The target was the nucleotidyltransferase domain-containing protein from Archaea, in a sequence that may be one domain of the whole: MELEECGKLGRIQPEYVDLLREYCSAMERHFAGDLISICVFGSVARGESEPSSDIDVMVVAENLPQDAGERTRSTNYIHEALKKTDARARLKSLGRSTLISDIFLTPQEVQRHPPILIDMVEDAVILYDRGGFIRKVLTNLKEKLEKMGARRISTKRGYLWILKPNIKPSEVVEV

The binder was a 63-residue minibinder, and its starting sequence was: QNVEKKVEILLKKGEYYVVYEEKTPHHTYNYGIDAKDRKEAERIAEELKKYYGVDEIEFVVEE

In silico complex, binder last:
Amino acid sequence: MELEECGKLGRIQPEYVDLLREYCSAMERHFAGDLISICVFGSVARGESEPSSDIDVMVVAENLPQDAGERTRSTNYIHEALKKTDARARLKSLGRSTLISDIFLTPQEVQRHPPILIDMVEDAVILYDRGGFIRKVLTNLKEKLEKMGARRISTKRGYLWILKPNIKPSEVVEV
Amino acid sequence: QNVEKKVEILLKKGEYYVVYEEKTPHHTYNYGIDAKDRKEAERIAEELKKYYGVDEIEFVVEE
Repeated sequence: MELEECGKLGRIQPEYVDLLREYCSAMERHFAGDLISICVFGSVARGESEPSSDIDVMVVAENLPQDAGERTRSTNYIHEALKKTDARARLKSLGRSTLISDIFLTPQEVQRHPPILIDMVEDAVILYDRGGFIRKVLTNLKEKLEKMGARRISTKRGYLWILKPNIKPSEVVEV
Repeated sequence: QNVEKKVEILLKKGEYYVVYEEKTPHHTYNYGIDAKDRKEAERIAEELKKYYGVDEIEFVVEE
């Protein structure tokens, strides 16, 4: 498994790294040649996790079932196996949630720029990326946001992307 | 999938923003839109309310 460049690694607190390496290895074995990208996002990726925070992960892979529930069921055994690892036990002993909340998307679904990607353009930590797929998608989306005059502000609930006035909902991203 | 949708007008440090939020059991997605004043914020919020099918618009003030 290949982690993101040094600067972005510095935002993930060290206690998560071993578990995320185990997770990525398991996903690599499961998807094999179909695996395209794995990213961490949300508070863990920002280095802002609370003890109860889930570990938010997006997995991009070819040949996923159309049904989202089946995507989750087909990988549930990985989560069960991770419960038995020393990495999971160490994270838990530090008082941190070990729950990985993963989402599985096809490359085609990602290229439609679902709203989840907006949260990722600045903060995502890329753990695996075949051919630079997700890096290119996030870079292009960030450029699009910047051309639209978008900026990020801090609020009590975290970061919020602010788009220019008069932008129509259809111009943002389709769900 | 349960999706909770909200539209709010946020006034923060004298600046108006119209915020849209979608919440699922696993994730929260949001973005905001600049508004020059309250009248523009209300107009944009009504547009988002209609587009996304939201029931109410909330007004929030933040230092």

Domains of this family transfer nucleotides onto other molecules. The structures and the effects of every change described here were computed, and none was measured by experiment.

The site on the target had three parts. The first was a strand region from R151 to L163, in which the charged R151 and R157 lay near the nonpolar I153, L160, I162 and L163. The second was the tail that followed, from K164 to V175, where P165, P169 and V172 offered nonpolar surface among several lysines. The third was a mostly nonpolar patch formed by F41, A68, I103, P115, I116 and I118, with D119 at its side. In the starting model, strand 3 of the binder ran beside the target's strand, and the backbones of G32 and D34 made hydrogen bonds with those of W161 and L163. The binder's E8 and E21 formed salt bridges with R157, and its D34 formed one with R151. Y31 lay against L163 and V172, Y29 against P115, and helix 1 placed L48, Y51 and Y52 over P169.

The first mutant carried Y51->F, on helix 1. It ranked level with the parent, which was therefore kept. Y51 had rested against P169, and F51 did the same while also reaching S170. The aromatic ring was common to both residues, which may be why so little changed.

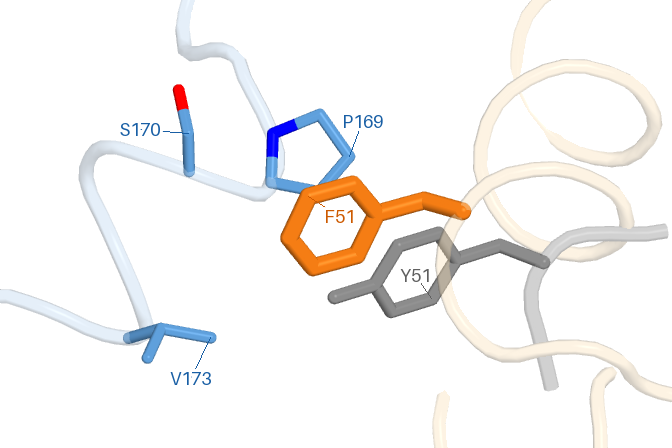
Y51->F beside P169, S170 and V173 of the target, with the old side chain in gray, the new one in orange and the target's residues in blue. In every panel, a dashed line is a polar contact in that particular model; the description keeps to bonds found in a majority of the models.

The second mutant combined N30->Y, on strand 3, with E62->T, on strand 4. The pair was predicted to destabilize the complex, and the parent was retained. N30 had sat against L160, while E62 had touched T155 and K156 and made a side-chain hydrogen bond to the backbone of K156. Neither new side chain could be placed reliably. Tyrosine is much larger than asparagine, and lack of room at position 30 may have contributed, although the two effects were not separated.

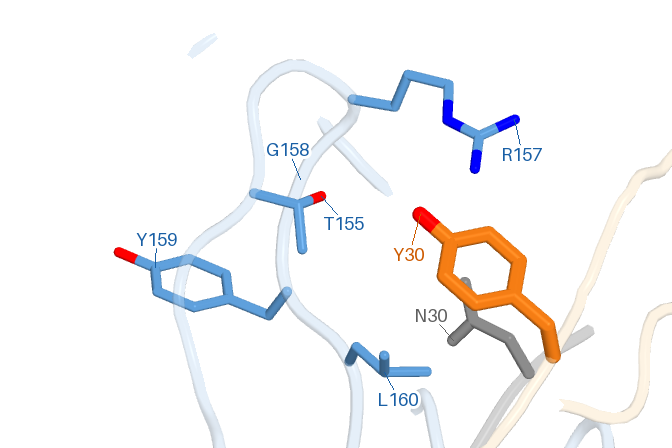
N30->Y near L160 and the neighboring T155, R157, G158 and Y159 of the target.

Next came E8->Q, on strand 1, together with I33->P, on strand 3. This mutant ranked worse than the parent and was set aside. E8 had formed a salt bridge with R157, and I33 had lain against P165; the model gave no dependable position for either replacement. Glutamine has no charge and cannot form a salt bridge, which may account for part of the loss. The share due to proline remained unknown.

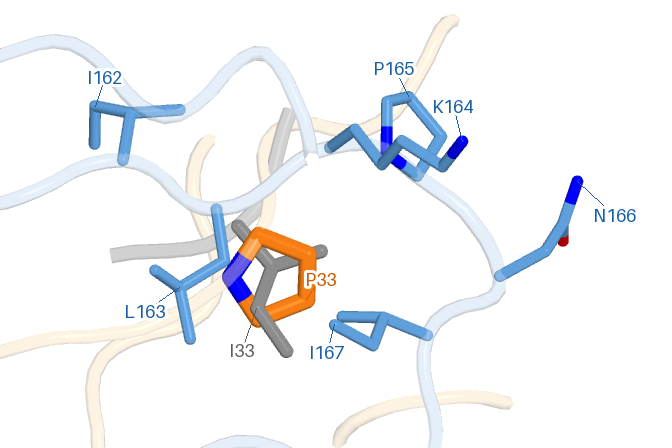
I33->P near P165, with I162, L163, K164, N166 and I167 of the target also drawn.

In the following mutant, E21->W on strand 2 was joined by H26->Y in a loop. Predicted affinity was about the same as the parent's, and the parent stood. The salt bridge between E21 and R157 gave way to a slight contact from W21. H26 had made no lasting contact, whereas Y26 settled against A68. A new nonpolar contact may have offset the lost charge pair, but the two changes were never tested apart.

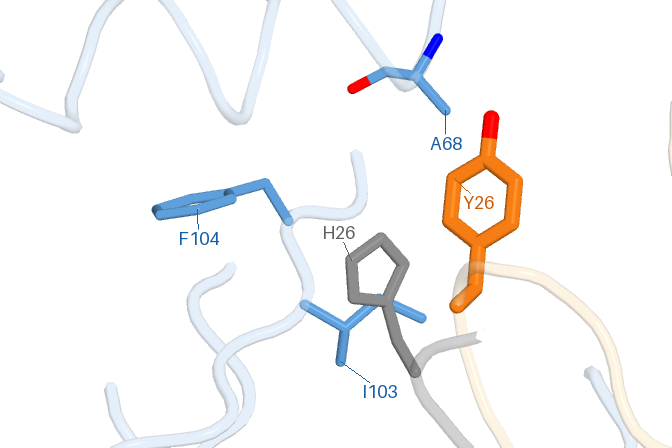
H26->Y near A68, I103 and F104 of the target.

V19->M, on strand 2, and D34->W, on strand 3, were then introduced together. The double mutant was expected to hurt binding, and the parent was kept. V19 had rested against L160. D34 had combined its salt bridge to R151 with contacts to I162 and P165 and backbone hydrogen bonding with L163. Neither M19 nor W34 was modelled with any certainty. The bulk of tryptophan may have been hard to fit at position 34.

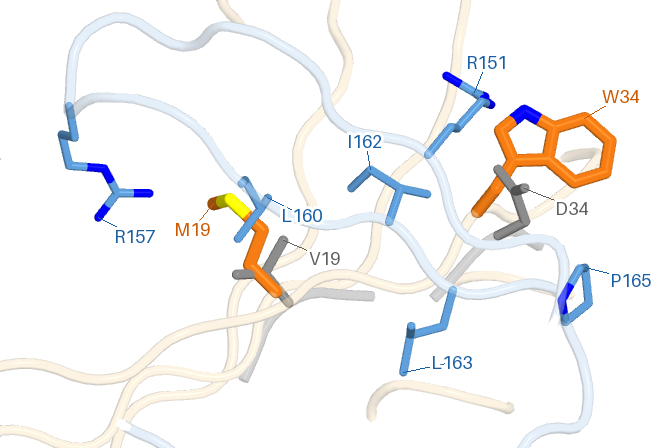
D34->W and V19->M near R151, R157, L160, I162, L163 and P165 of the target.

The next mutant had the single change Y29->L, on strand 3. It was predicted to leave the stability of the complex about unchanged, and it did not replace the parent. Y29 had lain against P115, and L29 held the same contact. Leucine is nonpolar, like the proline it faced, and this may have been enough.

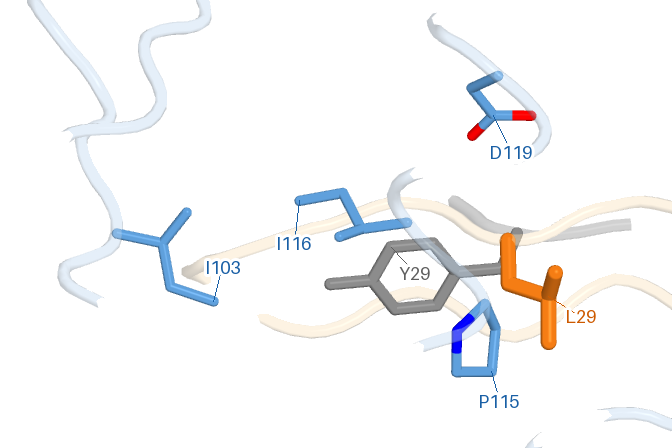
Y29->L facing P115, with I103, I116 and D119 of the target nearby.

Two acidic residues were replaced in the mutant with E21->T and D34->S. It ranked about equal to the parent, which remained in place. T21 made no lasting contact, so the salt bridge from E21 to R157 was gone. S34 lost the salt bridge to R151 and the contacts with I162 and P165, but it kept the backbone pairing with L163 and added a side-chain hydrogen bond to the backbone of that residue. Elsewhere, the binder's E15 formed a salt bridge with R151. This replacement of one negative charge by another may explain why the loss at D34 cost so little.

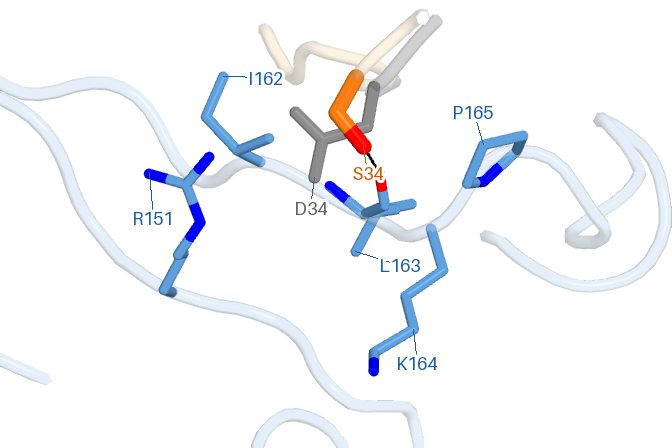
D34->S near L163, with R151, I162, K164 and P165 of the target also shown.

Two phenylalanines, N30->F and D34->F, were placed on strand 3 in the next mutant. Predicted affinity decreased, and the parent was not displaced. N30 had touched L160, and D34 had held its salt bridge to R151, its nonpolar contacts and its backbone pairing. Neither phenylalanine found a reliable position. Both are larger than the residues they replaced, so crowding is a possible cause, as it was for tyrosine at 30 and tryptophan at 34.

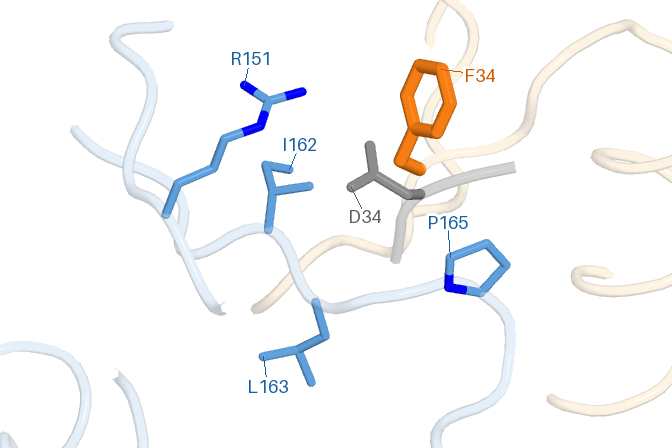
D34->F near R151, I162, L163 and P165 of the target.

Y31->F, on strand 3, was paired with E47->R, on helix 1. The mutant was predicted to destabilize the complex, and the parent was retained. Y31 had rested against L163 and V172, while E47 had made only light contact with K168 and P169. Both new side chains were poorly defined in the model. Arginine placed a positive charge near that of K168, which may have been unfavorable, but the effect of losing the tyrosine hydroxyl could not be separated from it.

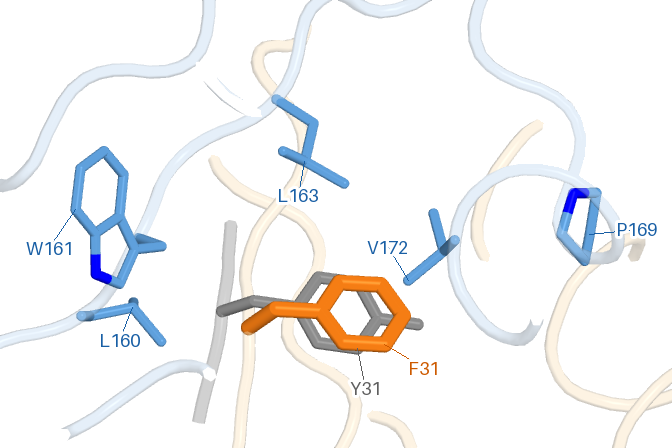
Y31->F near L163 and V172, with L160, W161 and P169 of the target also drawn.

The next mutant carried N30->G, on strand 3, and Y51->K, on helix 1. It ranked better than the parent and took its place. G30 kept only slight contact with D119 and L160, and K51 made no steady contact where Y51 had lain against P169. Y31 moved onto P169 and away from V172, while Y52 lost its contact with P169. On balance contacts were lost, so they did not explain the gain, and neither change could be credited with it alone.

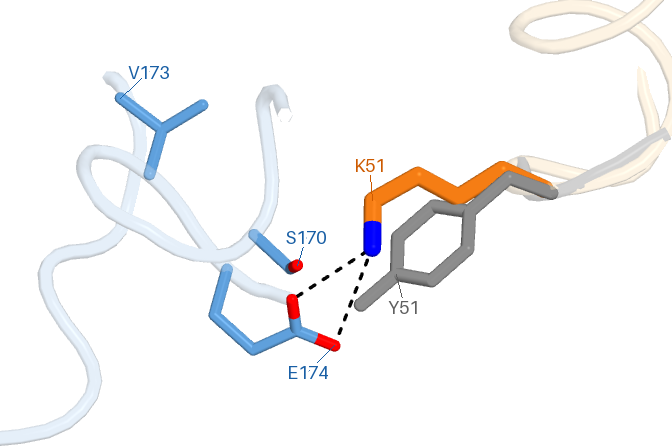
Y51->K near S170, V173 and E174 of the target.

On this new parent, Y31->F was combined with G32->A, its neighbor on strand 3. The mutant ranked far worse and was dropped. Y31 had been in contact with L163 and P169, and the backbone of G32 had formed hydrogen bonds with W161 and L163. The model placed neither F31 nor A32 with confidence, so it could not show which change did the harm.

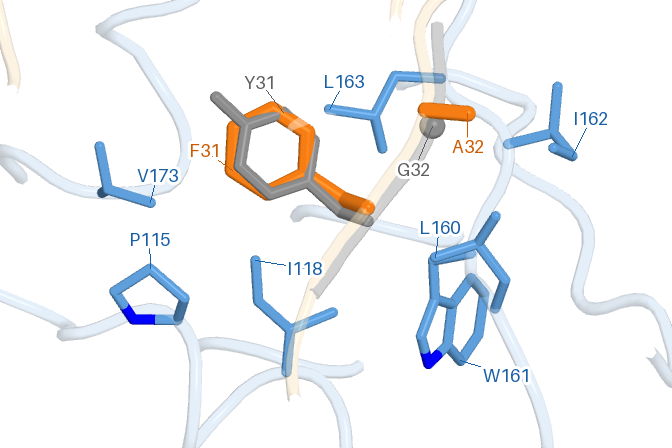
Y31->F and G32->A near P115, I118, L160, W161, I162, L163 and V173 of the target.

V19->A, on strand 2, and Y29->F, on strand 3, were tested next. Together they ranked on a par with the parent, which was kept. A19 retained only a faint contact with L160, as expected for a smaller side chain. Y29 had lain against P115 and I116 in this parent, and F29 held on to P115 alone. The thinner contacts carried no clear predicted cost.

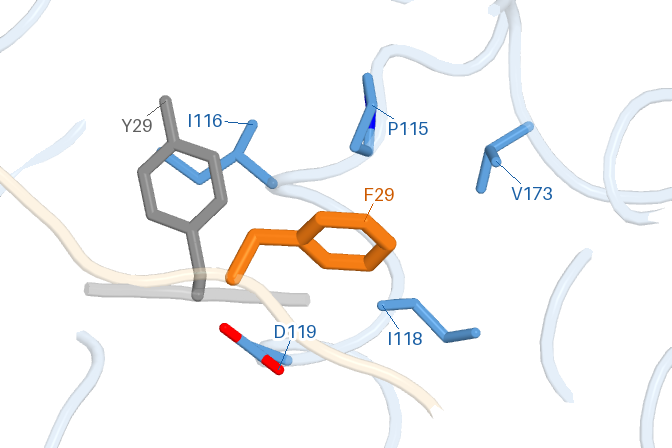
Y29->F near P115 and I116, with I118, D119 and V173 of the target also shown.

Y29->F returned in the following mutant, this time with L48->F on helix 1. Again the predicted stability was about the same, and the parent stood. F29 now touched F41, P115, I116 and D119. L48 had met P169 only lightly, and F48 made no lasting contact. Elsewhere, Q1 reached A68 and I33 reached L163. These extra contacts brought no predicted gain, and the model did not show why.

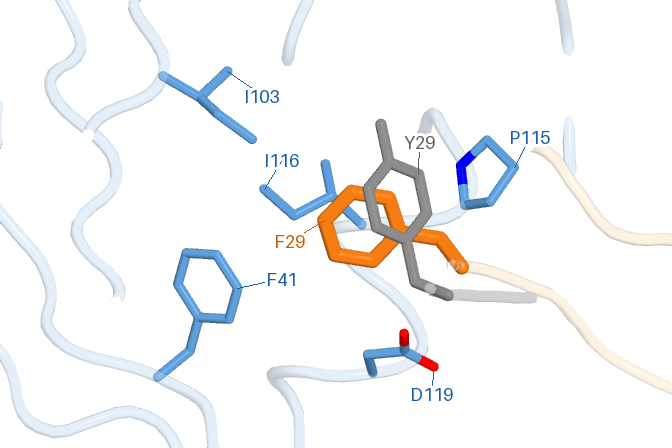
Y29->F among F41, I103, P115, I116 and D119 of the target.

A third mutant with Y29->F also carried K12->H, on strand 1. This pair was predicted to stabilize the complex and became the new parent. K12 had made slight contact with S154, whereas H12 lay against T155. F29 touched F41, I103, P115, I116 and D119. The contact between E62 and T155 was lost. Y29->F had made no clear difference in two other pairs, so K12->H may have mattered here, but it was not tested alone.

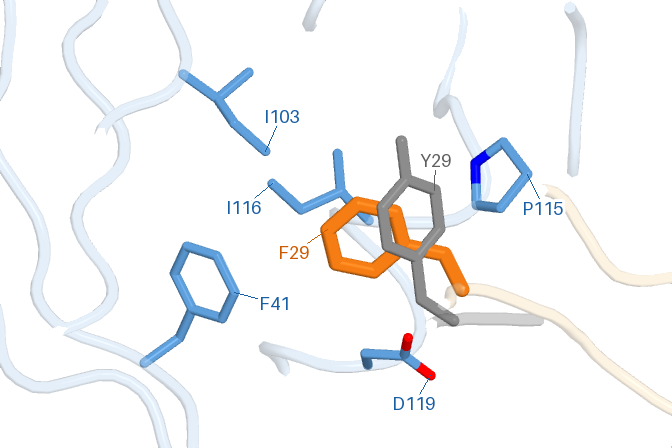
Y29->F in contact with F41, I103, P115, I116 and D119 of the target, as modelled alongside K12->H.

The single change K51->Y then restored the original tyrosine on helix 1. The mutant ranked far better than its parent and was carried forward. K51 had only grazed P169 and S170. Y51 lay against P169, S170 and V175, and its side chain made a hydrogen bond to the backbone of V173. Y20 also gained P115, and Y31 gained I118 and V172. An aromatic ring probably suited this largely nonpolar stretch better than a charged lysine.

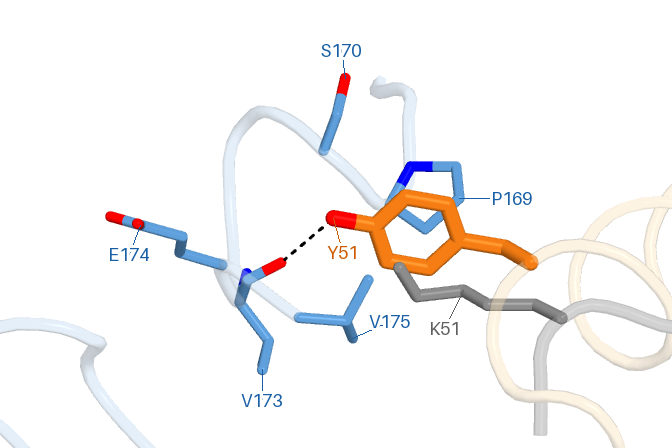
K51->Y against P169, S170 and V175, with V173 and E174 of the target nearby.

Q1->M, in the loop at the start of the chain, was combined with a second trial of G32->A. Predicted affinity fell far below that of the parent, which was retained. Q1 had rested against A68 and I103, while M1 made only light contact with I103, L105 and E109. A32 kept both backbone hydrogen bonds, to W161 and L163, and even added contact with L160. The contacts at position 32 therefore did not account for the size of the loss.

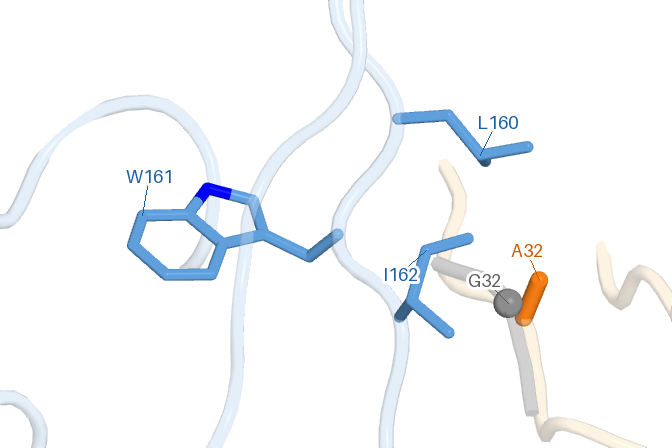
G32->A beside L160, W161 and I162 of the target.

The next mutant joined E47->F, on helix 1, to E62->I, on strand 4. It was predicted to destabilize the complex strongly and was rejected. F47 stayed against P169, as E47 had. E62 had formed a salt bridge with R157, and I62 merely lay against K156 and R157. I33 lost L163, and Y52 lost P169. Isoleucine has no charge to pair with R157, which may explain part of the drop.

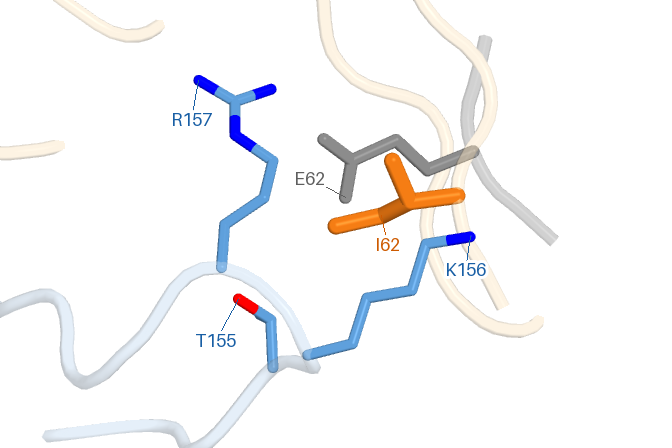
E62->I near T155, K156 and R157 of the target.

Finally, L48->K was made alone on helix 1. It ranked far worse, and the parent was kept. K48 still touched P169, as L48 had, and E62 gained a side-chain hydrogen bond to the backbone of K156. However, Y20 lost P115, and Y31 lost both I118 and V172. A positive charge was probably a poor match for nonpolar P169 with K168 next to it.

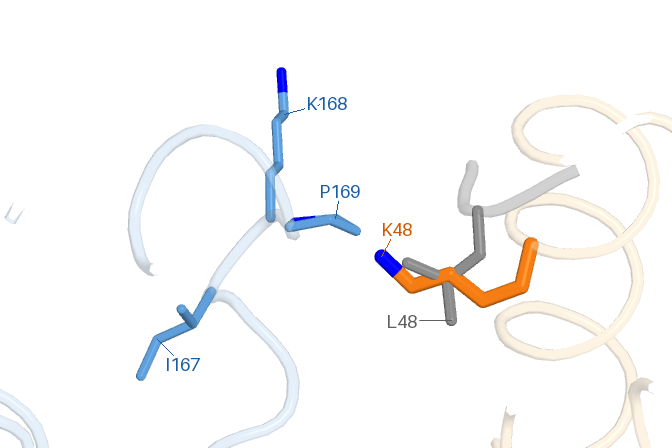
L48->K beside P169, with I167 and K168 of the target.

The best design was thus the mutant that had regained Y51. It differed from the start by K12->H, Y29->F and N30->G, and it ranked far better. Its sequence was: QNVEKKVEILLHKGEYYVVYEEKTPHHTFGYGIDAKDRKEAERIAEELKKYYGVDEIEFVVEE

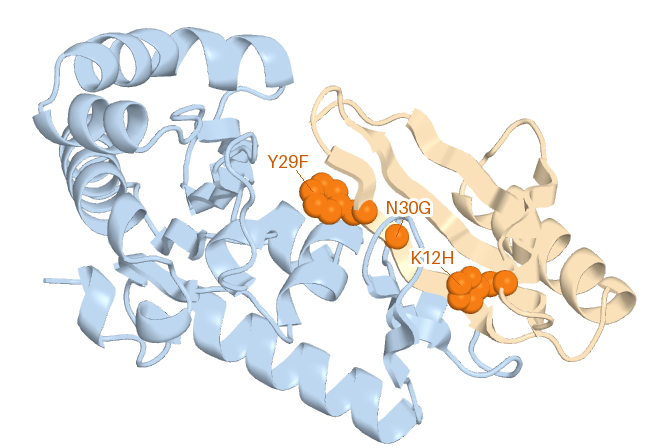
The whole final complex, with the target in pale blue, the binder in pale orange and the side chains that differ from the start as orange spheres.

Taken together, the predictions favored a binder that laid strand 3 along the target's strand and covered the tail around P169 with helix 1. At position 51 they favored an aromatic residue: tyrosine and phenylalanine ranked alike at first, and tyrosine later ranked far above lysine. Position 48 called for a nonpolar side chain, since lysine alone was very costly. Position 29 accepted leucine or phenylalanine in place of tyrosine against P115. At position 30, glycine appeared in a better-ranked pair, while tyrosine and phenylalanine appeared in worse ones, so a small residue seemed the safer choice. Position 34 tolerated serine but not, it seemed, large aromatics. G32 was best left alone, as both pairs containing alanine ranked far worse, and Y31 was also best kept, though phenylalanine there was never tested by itself. Acidic residues at 8 and 62 suited R157, and both pairs that removed E62 lost ground, whereas E21 appeared replaceable. Histidine at 12 was promising but was not isolated. Above all, the predictions advised against bulk on strand 3 at positions 30 and 34, and against positive charge on the face of helix 1 that meets P169.